Side-chain changes in a minibinder against an ArsR family regulator

The target was an ArsR family transcriptional regulator from Paracoccaceae.

Target sequence: MDRDQTAPPRPGARFDPGGTSEAAMQAASFLKALAHEGRLEILCQLIDGERSVTELEERLQMPQSKVSQLLMRLRAERIVEARRDGRNVLYRIERPEIAEVIAVLRRSFCQV

Starting binder sequence: DVVKELFEEILEGLREMVREGARKDPRKARRLERKLRRIEEILNAPEALSPRDVEKIFRRAVKLADELEKLLQ

Predicted starting complex, target first:
């Protein structure tokens, strides 16, 4: 029996339970990215759709540099993604299950 | 329930960190595993997760992740 090539490695799931210690550390890093007041405030503004940095500045009364810094961390953890729309960059929550968690946490943490 | 599925994935990642930590400090890893099991009990309770349950799971998982990162340094 010829040994077939094994299936390609599984695509990198965010929290691959069979993964290495690096995959396990991704779960911790993801949790800590969410556990930040400023990042949660941004995520609350994104529950219902995409927003630009300028819209986030206005709604949160935060300087552009702060909003950009917070978004950079969220993007690095793949919690948000950016999409170009002409001259604007729009951010949105990347996965709907994350939006659901933020919606549940909103009661305790975000201004509604 | 997508919220439960997400936390199941997260807690499995933390369980892997506990397993790795047991090689470095078995006593501390056992204490952290007990904390993990208590979170799992909330997640797996027979009733649907309330918003308060979700908040409790999130808060405790964050603290546990921080402790596990320190253990694995």
């Amino acid at each position: 029996m010829d040994r077939d090539q094994t299936a390609p490695p599984r695509p990198g799931a965010r929290f691959d339970p069979g993964g290495t210690s690096e995959a396990a550390m991704q779960a911790a890093s993801f949790l800590k990215a969410l556990a930040h007041e400023g990042r949660l405030e941004i995520l609350c503004q994104l529950i219902d759709g995409e927003r630009s940095v300028t819209e986030l500045e206005e709604r949160l009364q935060m300087p552009q540099s702060k909003v950009s810094q917070l978004l950079m961390r969220l993007r690095a953890e793949r919690i948000v993604e950016a999409r170009r729309d002409g001259r604007n960059v729009l951010y949105r929550i990347e996965r709907p299950e994350i939006a659901e968690v933020i919606a549940v946490l909103r009661r305790s943490f975000c201004q509604v | 329930d997508v919220v439960k599925e997400l936390f199941e994935e997260i807690l499995e990642g933390l369980r892997e960190m506990v397993r790795e930590g047991a090689r470095k400090d078995p006593r501390k890893a056992r204490r952290l595993e007990r904390k993990l099991r208590r979170i799992e009990e909330i997640l797996n309770a027979p009733e649907a997760l309330s918003p308060r349950d979700v908040e409790k799971i999130f808060r405790r998982a964050v603290k546990l992740a921080d402790e596990l990162e320190k253990l694995l340094q």

All structures and effects on binding described here were computed, not measured.

The first variant carried p.Leu14Lys, in the binder's first helix, where leucine lay against the target's Ala28 and Leu31. With this change, the complex was predicted to be much more loosely bound, and the starting design remained the incumbent. No reliable binding mode emerged. A charged amine was probably costly to bury against nonpolar side chains that offered nothing to replace its water.

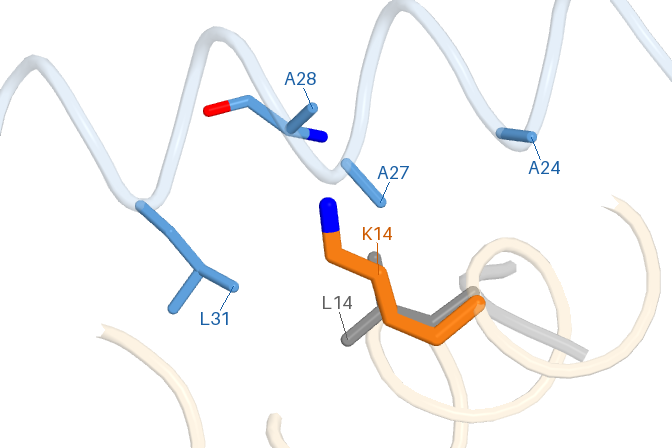
The binder's p.Leu14Lys near target Ala24, Ala27, Ala28 and Leu31, with the old side chain gray, the new one orange and target residues blue. Dashes in these pictures mark polar contacts in a single prediction; a bond that most other predictions lack is treated as absent in the text.

Next came p.Val62Phe + p.Glu69Arg, in the third helix. Val62 touched the target's Leu31 and Ala35, while Glu69 met its Ala28 and formed a salt bridge with its Lys32. When both were introduced, the predicted complex was far weaker, with no dependable placement of the binder. The ring may have been too bulky, or arginine may have repelled Lys32; the pairing left the cause open.

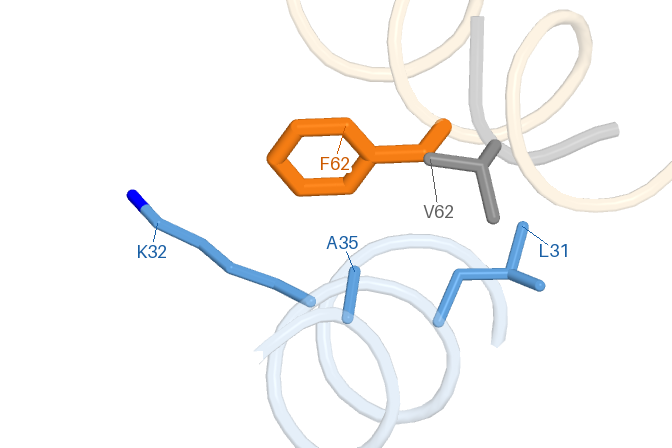
The binder's p.Val62Phe with target Leu31, Lys32 and Ala35.

In p.Glu20Thr + p.Phe58Arg, the first-helix glutamate only grazed target Ser21, whereas the third-helix phenylalanine nestled among target Leu31, Leu34, Ala35 and Leu105. Introducing the pair was expected to lower binding. Thr20 made no lasting contact. Arg58 reached Leu34 and Leu105 and hydrogen-bonded to the Leu34 backbone, but lost Leu31 and Ala35. The binder shifted, bringing its Val54 against Leu105 while breaking its Glu55 hydrogen bond to target Ser108 and its Asp66 salt bridge to target Lys32. Placing a charge in a hydrophobic patch was the likelier cause.

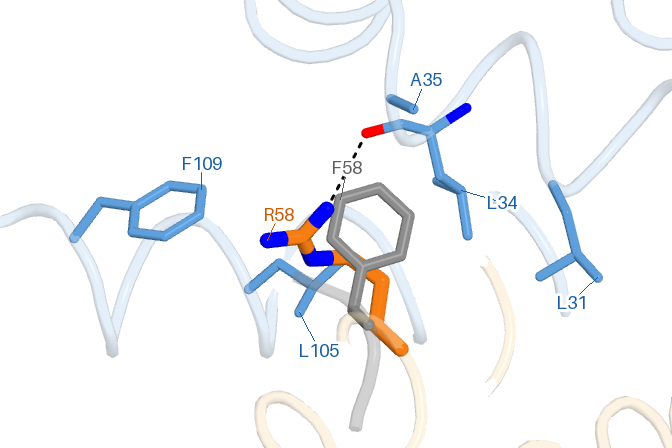
The binder's p.Phe58Arg with target Leu31, Leu34, Ala35, Leu105 and Phe109.

The change p.Leu72Ile fell near the end of the third helix, where leucine had no consistent contact with the target. In this binder, it did not appreciably alter predicted binding, and it was not kept. Isoleucine also stayed clear of the target, so the different branching presumably mattered little.

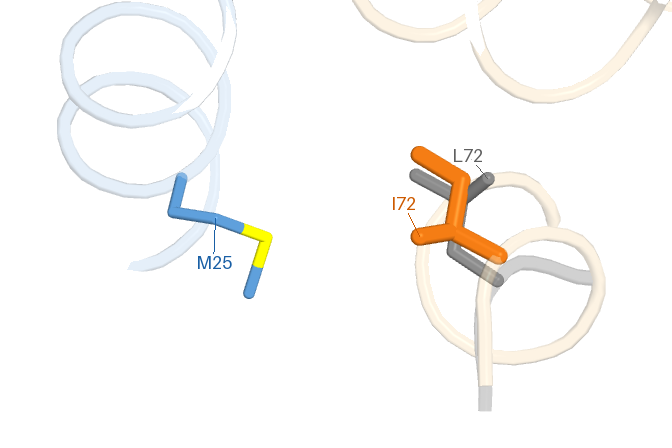
The binder's p.Leu72Ile with target Met25.

The variant p.Glu55Met + p.Glu69Arg replaced two third-helix acids. Glu55 rested on target Leu105 and hydrogen-bonded to Ser108, and Glu69 engaged target Ala28 and Lys32. The changes rendered the modelled binder far less sticky, and it found no convincing position on the target. Both variants containing Arg69 had now fared badly, consistent with repulsion from Lys32, but neither isolated it, and methionine also gave up the hydrogen bond.

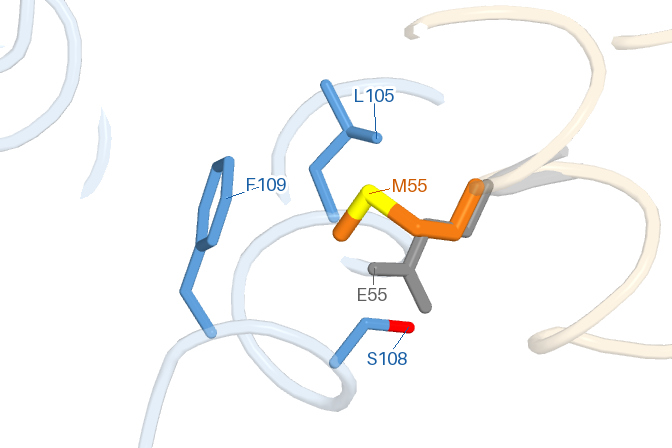
The binder's p.Glu55Met with target Leu105, Ser108 and Phe109.

Also in the third helix was p.Pro51Gly + p.Ala65Met. The proline brushed target Val104 and Arg107, and the alanine sat against target Ala28. With these changes, the complex seemed more loosely bound in the prediction. Gly51 only skimmed Val104, Met65 lay on Leu31 and Lys32 instead of Ala28, and the binder's Asp66 lost its salt bridge to Lys32. Methionine may have crowded a spot suited to a small residue, although glycine could also have loosened the helix.

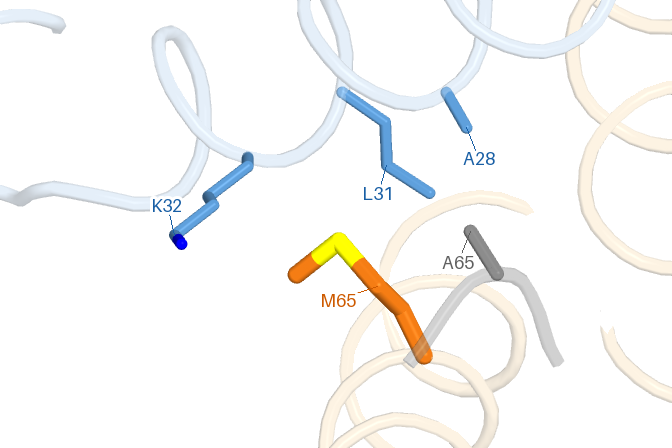
The binder's p.Ala65Met with target Ala28, Leu31 and Lys32.

The variant p.Ile10Leu + p.Leu68Gly altered a first-helix isoleucine touching target Phe30 and Leu31, and a third-helix leucine with no regular target contact. When these were introduced, the predicted complex was tighter, and this design became the incumbent. Leu10 kept the old contacts and added target Ala27, while Gly68 stayed off the interface. Leucine branches farther from the backbone than isoleucine and may have fitted better, but its contribution was not separated from that of glycine.

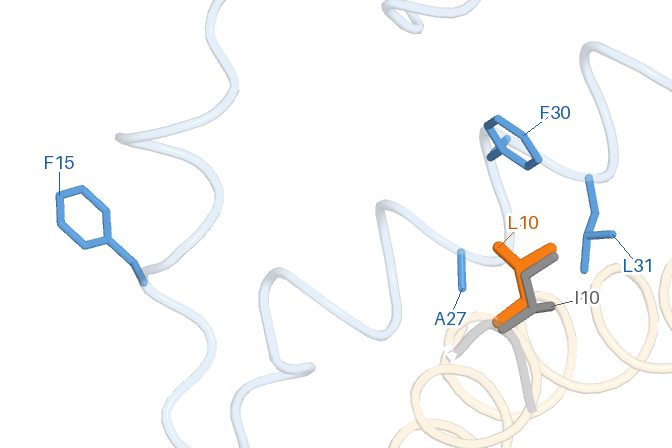
The binder's p.Ile10Leu with target Phe15, Ala27, Phe30 and Leu31.

On that design, p.Glu9Thr + p.Glu55Val replaced a first-helix glutamate salt-bridged to target Arg95, along with the glutamate that met target Leu105 and Ser108. Introducing both was predicted to lower binding sharply. The binder had no trustworthy placement, so new contacts could not be read, and either change might have been responsible.

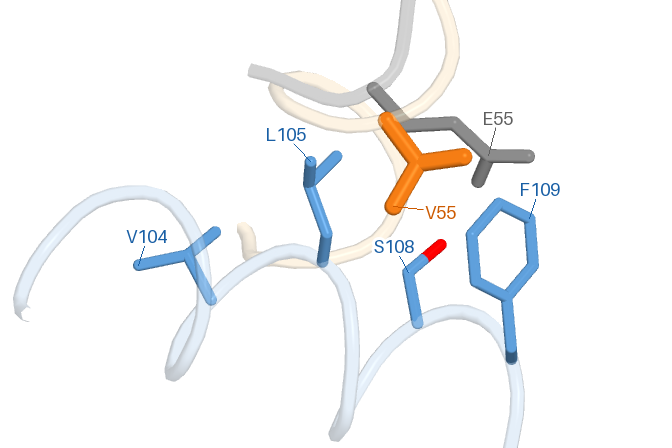
The binder's p.Glu55Val, laid onto the incumbent's pose, with target Val104, Leu105, Ser108 and Phe109.

Then p.Glu55Val was tried alone, again replacing the partner of target Leu105 and Ser108. In this binder, it greatly reduced predicted binding and left the docking uncertain. That change was therefore enough to account for the previous result. Valine cannot hydrogen-bond through its side chain and favors helices less than glutamate, and either property may have mattered in this particular sequence.

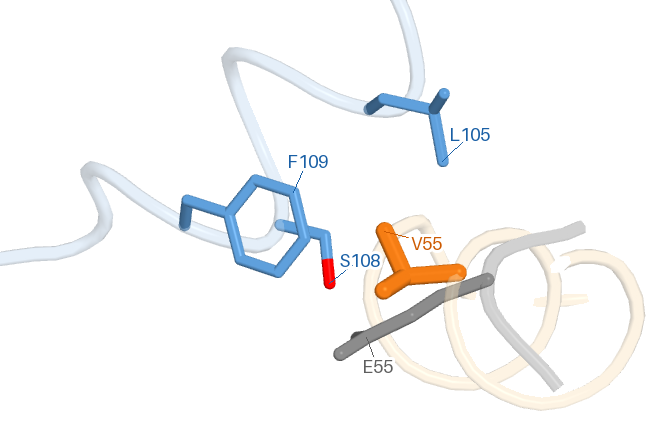
The binder's p.Glu55Val alone, laid onto the incumbent's pose, with target Leu105, Ser108 and Phe109.

The variant p.Phe58Trp + p.Val62Ile enlarged neighbors on the third helix. Both original residues touched target Leu31 and Ala35, and Phe58 also met Leu34 and Leu105. The changes made the binder less sticky in the model. Ile62 preserved valine's contacts. Trp58 retained Leu34 and Leu105 and reached Leu40 and Val101, but left Leu31 and Ala35. The larger ring perhaps could not sit where phenylalanine had, though the extra bulk of isoleucine may have contributed.

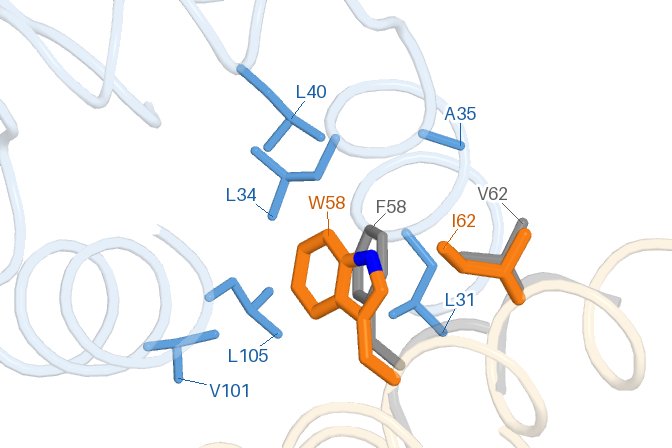
The binder's p.Phe58Trp + p.Val62Ile with target Leu31, Leu34, Ala35, Leu40, Val101 and Leu105.

The change p.Glu5Arg reversed a charge on the first helix, at a residue with no persistent target contact. With it, the modelled complex seemed about as tightly bound, and the incumbent stayed. Arginine found no partner either, suggesting that charge mattered little this far from the target.

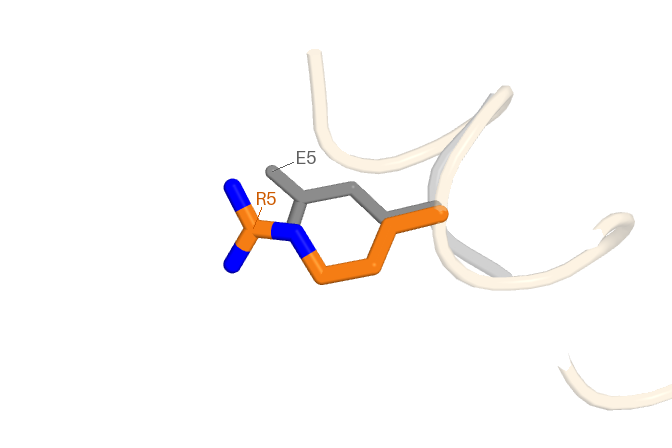
The binder's p.Glu5Arg, with no target residue close enough to be drawn.

In p.Glu9Thr + p.Pro51Met, the glutamate had paired with target Arg95 and the proline had lightly touched target Val104. When the two were introduced, the computed complex was much weaker and had no well-defined arrangement. Both replacements of Pro51 had accompanied losses, hinting that its rigid ring helped shape the third helix, but neither was tested alone.

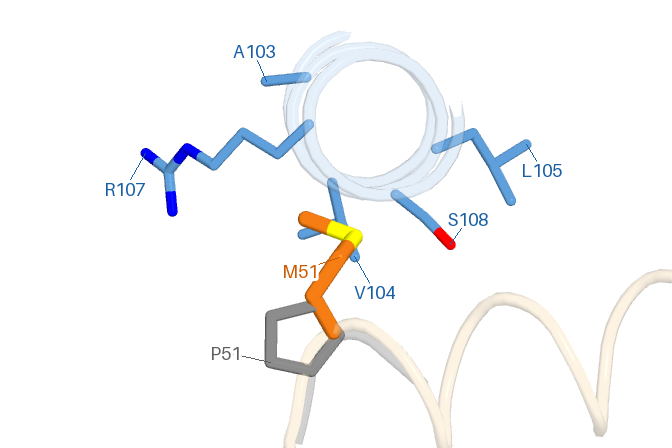
The binder's p.Pro51Met, laid onto the incumbent's pose, with target Ala103, Val104, Leu105, Arg107 and Ser108.

At the start of the first helix, p.Val2Gly removed a side chain lying against target Glu97 and Glu100. Introducing it was predicted to raise binding, and the variant became the incumbent. Gly2 made only glancing contact with Glu97. The contacts did not clearly explain the gain, though a nonpolar group may have been a poor neighbor for carboxylates that prefer to remain hydrated.

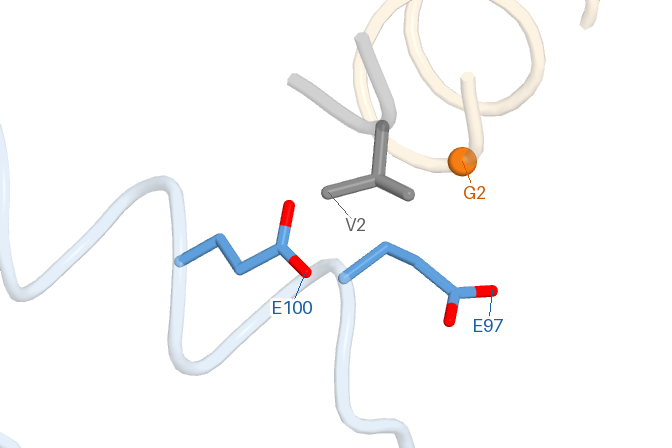
The binder's p.Val2Gly with target Glu97 and Glu100.

The variant p.Val3Asp + p.Glu20Arg altered both ends of the first helix, where Val3 touched target Glu100 and Val101 and Glu20 touched target Thr20. In this binder, the pair strongly reduced predicted binding. Asp3 met target Val104 and formed a salt bridge with Arg107, while Arg20 grazed target Ser21, Ala24 and Met25. The binder moved: its Leu6 traded target Glu97 for Val101, its Phe7 traded Val101 for Val104, its Glu16 gained Ala24, and its Leu10 lost Ala27. Aspartate may have been driven away from Glu100, although the arginine could not be excluded. The new salt bridge evidently did not compensate.

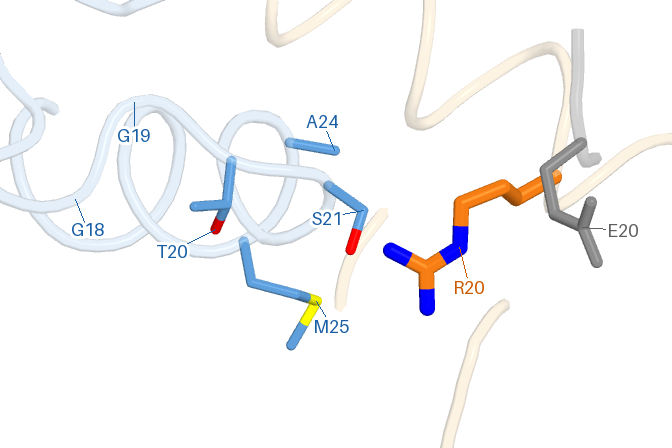
The binder's p.Glu20Arg with target Thr20, Ser21, Ala24 and Met25.

With p.Glu9Thr + p.Glu20Met, the residues replaced were the salt-bridge partner of target Arg95 and the glutamate resting on target Thr20. The changes rendered the binder stickier in the prediction, and both passed into the new incumbent. Thr9 had no stable target contact, and Met20 settled against target Ser21. An uncharged, flexible side chain may have suited this edge of the site, though neither change could be credited alone. The Arg95 salt bridge was dispensable here, so the earlier losses involving Thr9 may have come from its companion changes.

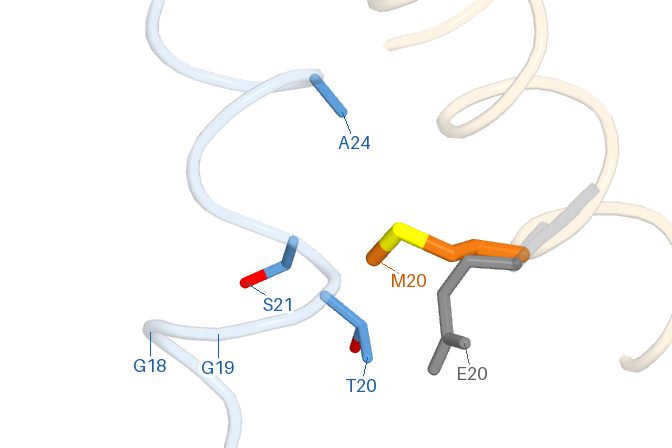
The binder's p.Glu20Met with target Gly19, Thr20, Ser21 and Ala24.

The single change p.Phe58His replaced the ring seated among target Leu31, Leu34, Ala35 and Leu105. With it, the complex was predicted to be far more loosely bound. His58 kept Leu34 and Leu105 but lost Leu31 and Ala35, as arginine and tryptophan had. Its smaller, more polar ring probably filled the hydrophobic patch poorly.

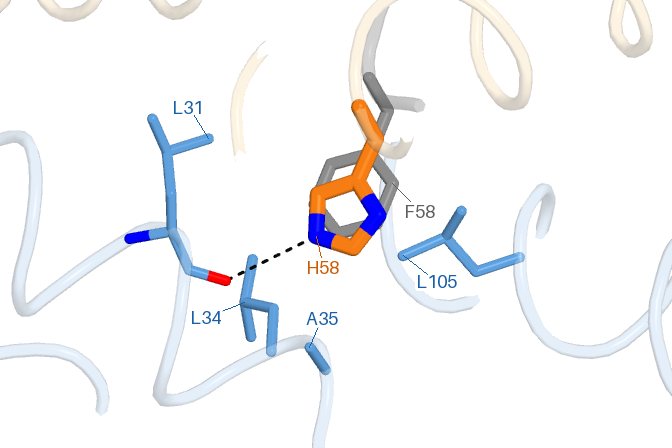
The binder's p.Phe58His with target Leu31, Leu34, Ala35 and Leu105.

The change p.Glu55Val was then applied to the current incumbent, in which Glu55 hydrogen-bonded to target Ser108 but no longer rested on Leu105. When it was introduced, the predicted complex was essentially no different, and it was not adopted. Val55 made nonpolar contact with Ser108. The same change had been very damaging before Gly2, Thr9 and Met20 were present, so the improved design may have depended less on this position.

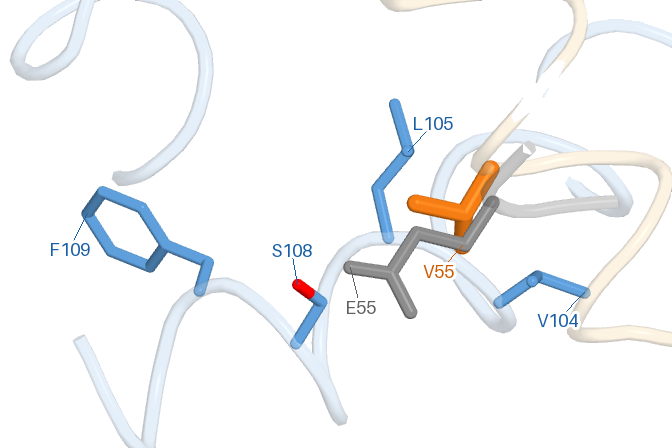
The binder's p.Glu55Val with target Val104, Leu105, Ser108 and Phe109.

In the first helix, p.Glu16Tyr replaced a glutamate lying against target Ala24. Introducing it was expected to lower binding. Tyr16 touched target Thr20 instead, and the binder's Glu69 lost its packing against target Lys32. The bulky ring may have disturbed the binder's seating, though the contacts did not show how the effect reached the other helix.

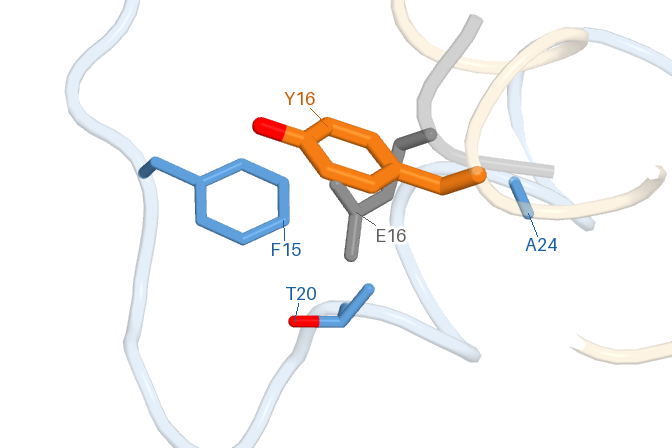
The binder's p.Glu16Tyr with target Phe15, Thr20 and Ala24.

The variant p.Leu10Phe + p.Phe58Leu exchanged residue types between the helices. Leu10 touched target Ala27, Phe30 and Leu31, and Phe58 touched target Leu31, Leu34, Ala35 and Leu105. In this binder, the swap greatly reduced predicted binding, leaving no credible docked structure. Phe10 may have overfilled its space, Leu58 may have underfilled its own, or both. Keeping the positions hydrophobic was not enough.

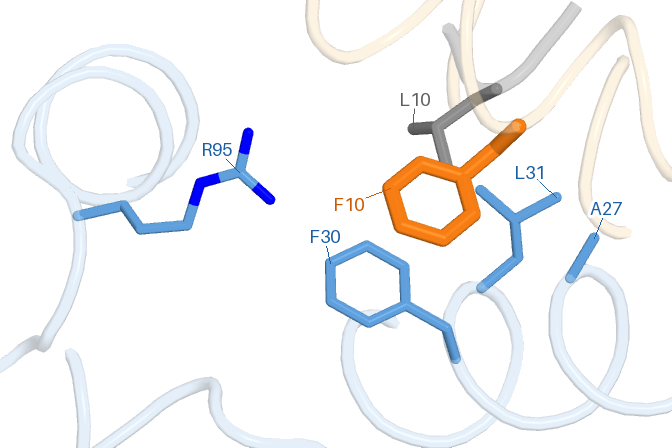
The binder's p.Leu10Phe with target Ala27, Phe30, Leu31 and Arg95.

The best design overall carried p.Val2Gly + p.Glu9Thr + p.Ile10Leu + p.Glu20Met + p.Leu68Gly. It was predicted to bind far better than the starting design, with a confidently modelled interface.

Final binder sequence: DGVKELFETLLEGLREMVRMGARKDPRKARRLERKLRRIEEILNAPEALSPRDVEKIFRRAVKLADEGEKLLQ

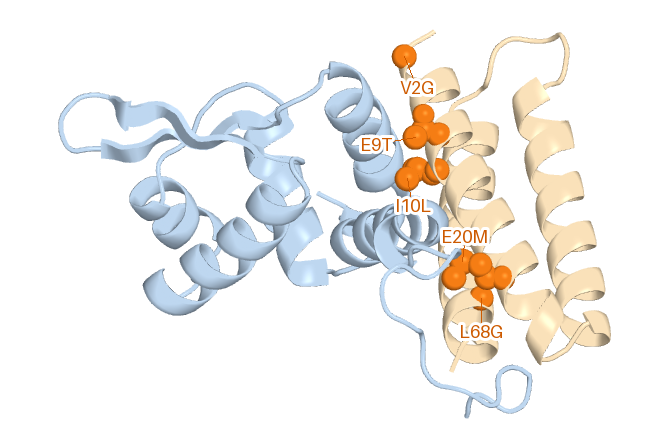
The final complex, with the target pale blue, the binder pale orange and side chains differing from the start as orange spheres.

For this target, the predictions favored closely fitted hydrophobic side chains on the binder's first and third helices. Phe58 covered target Leu31, Leu34, Ala35 and Leu105, and every variant replacing it fared worse. Leu10 and Leu14 lay over target Ala27 and Leu31, while the compact Ala61, Val62 and Ala65 followed the same target helix from Ala28 to Ala35. Binder Val3, Phe7 and Val54 gathered around target Val101, with Pro51 against Val104.

At the margins, the favored design kept Glu69 opposite target Lys32 and Glu16 against target Ala24. It had glycine at position 2 beside target Glu97 and, on less direct evidence, methionine at position 20. Glu55 was the safer choice opposite target Ser108, although its importance depended on the rest of the sequence. The salt bridge to target Arg95 was unnecessary in the best design, and binder positions 5 and 72 tolerated the changes tried.

The predictions argued most clearly against lysine at binder position 14, histidine at 58 and tyrosine at 16. Paired changes also counselled against extra bulk at 10, 58, 62 or 65, an acid at 3, a positive charge at 58 or 69, and loss of Pro51.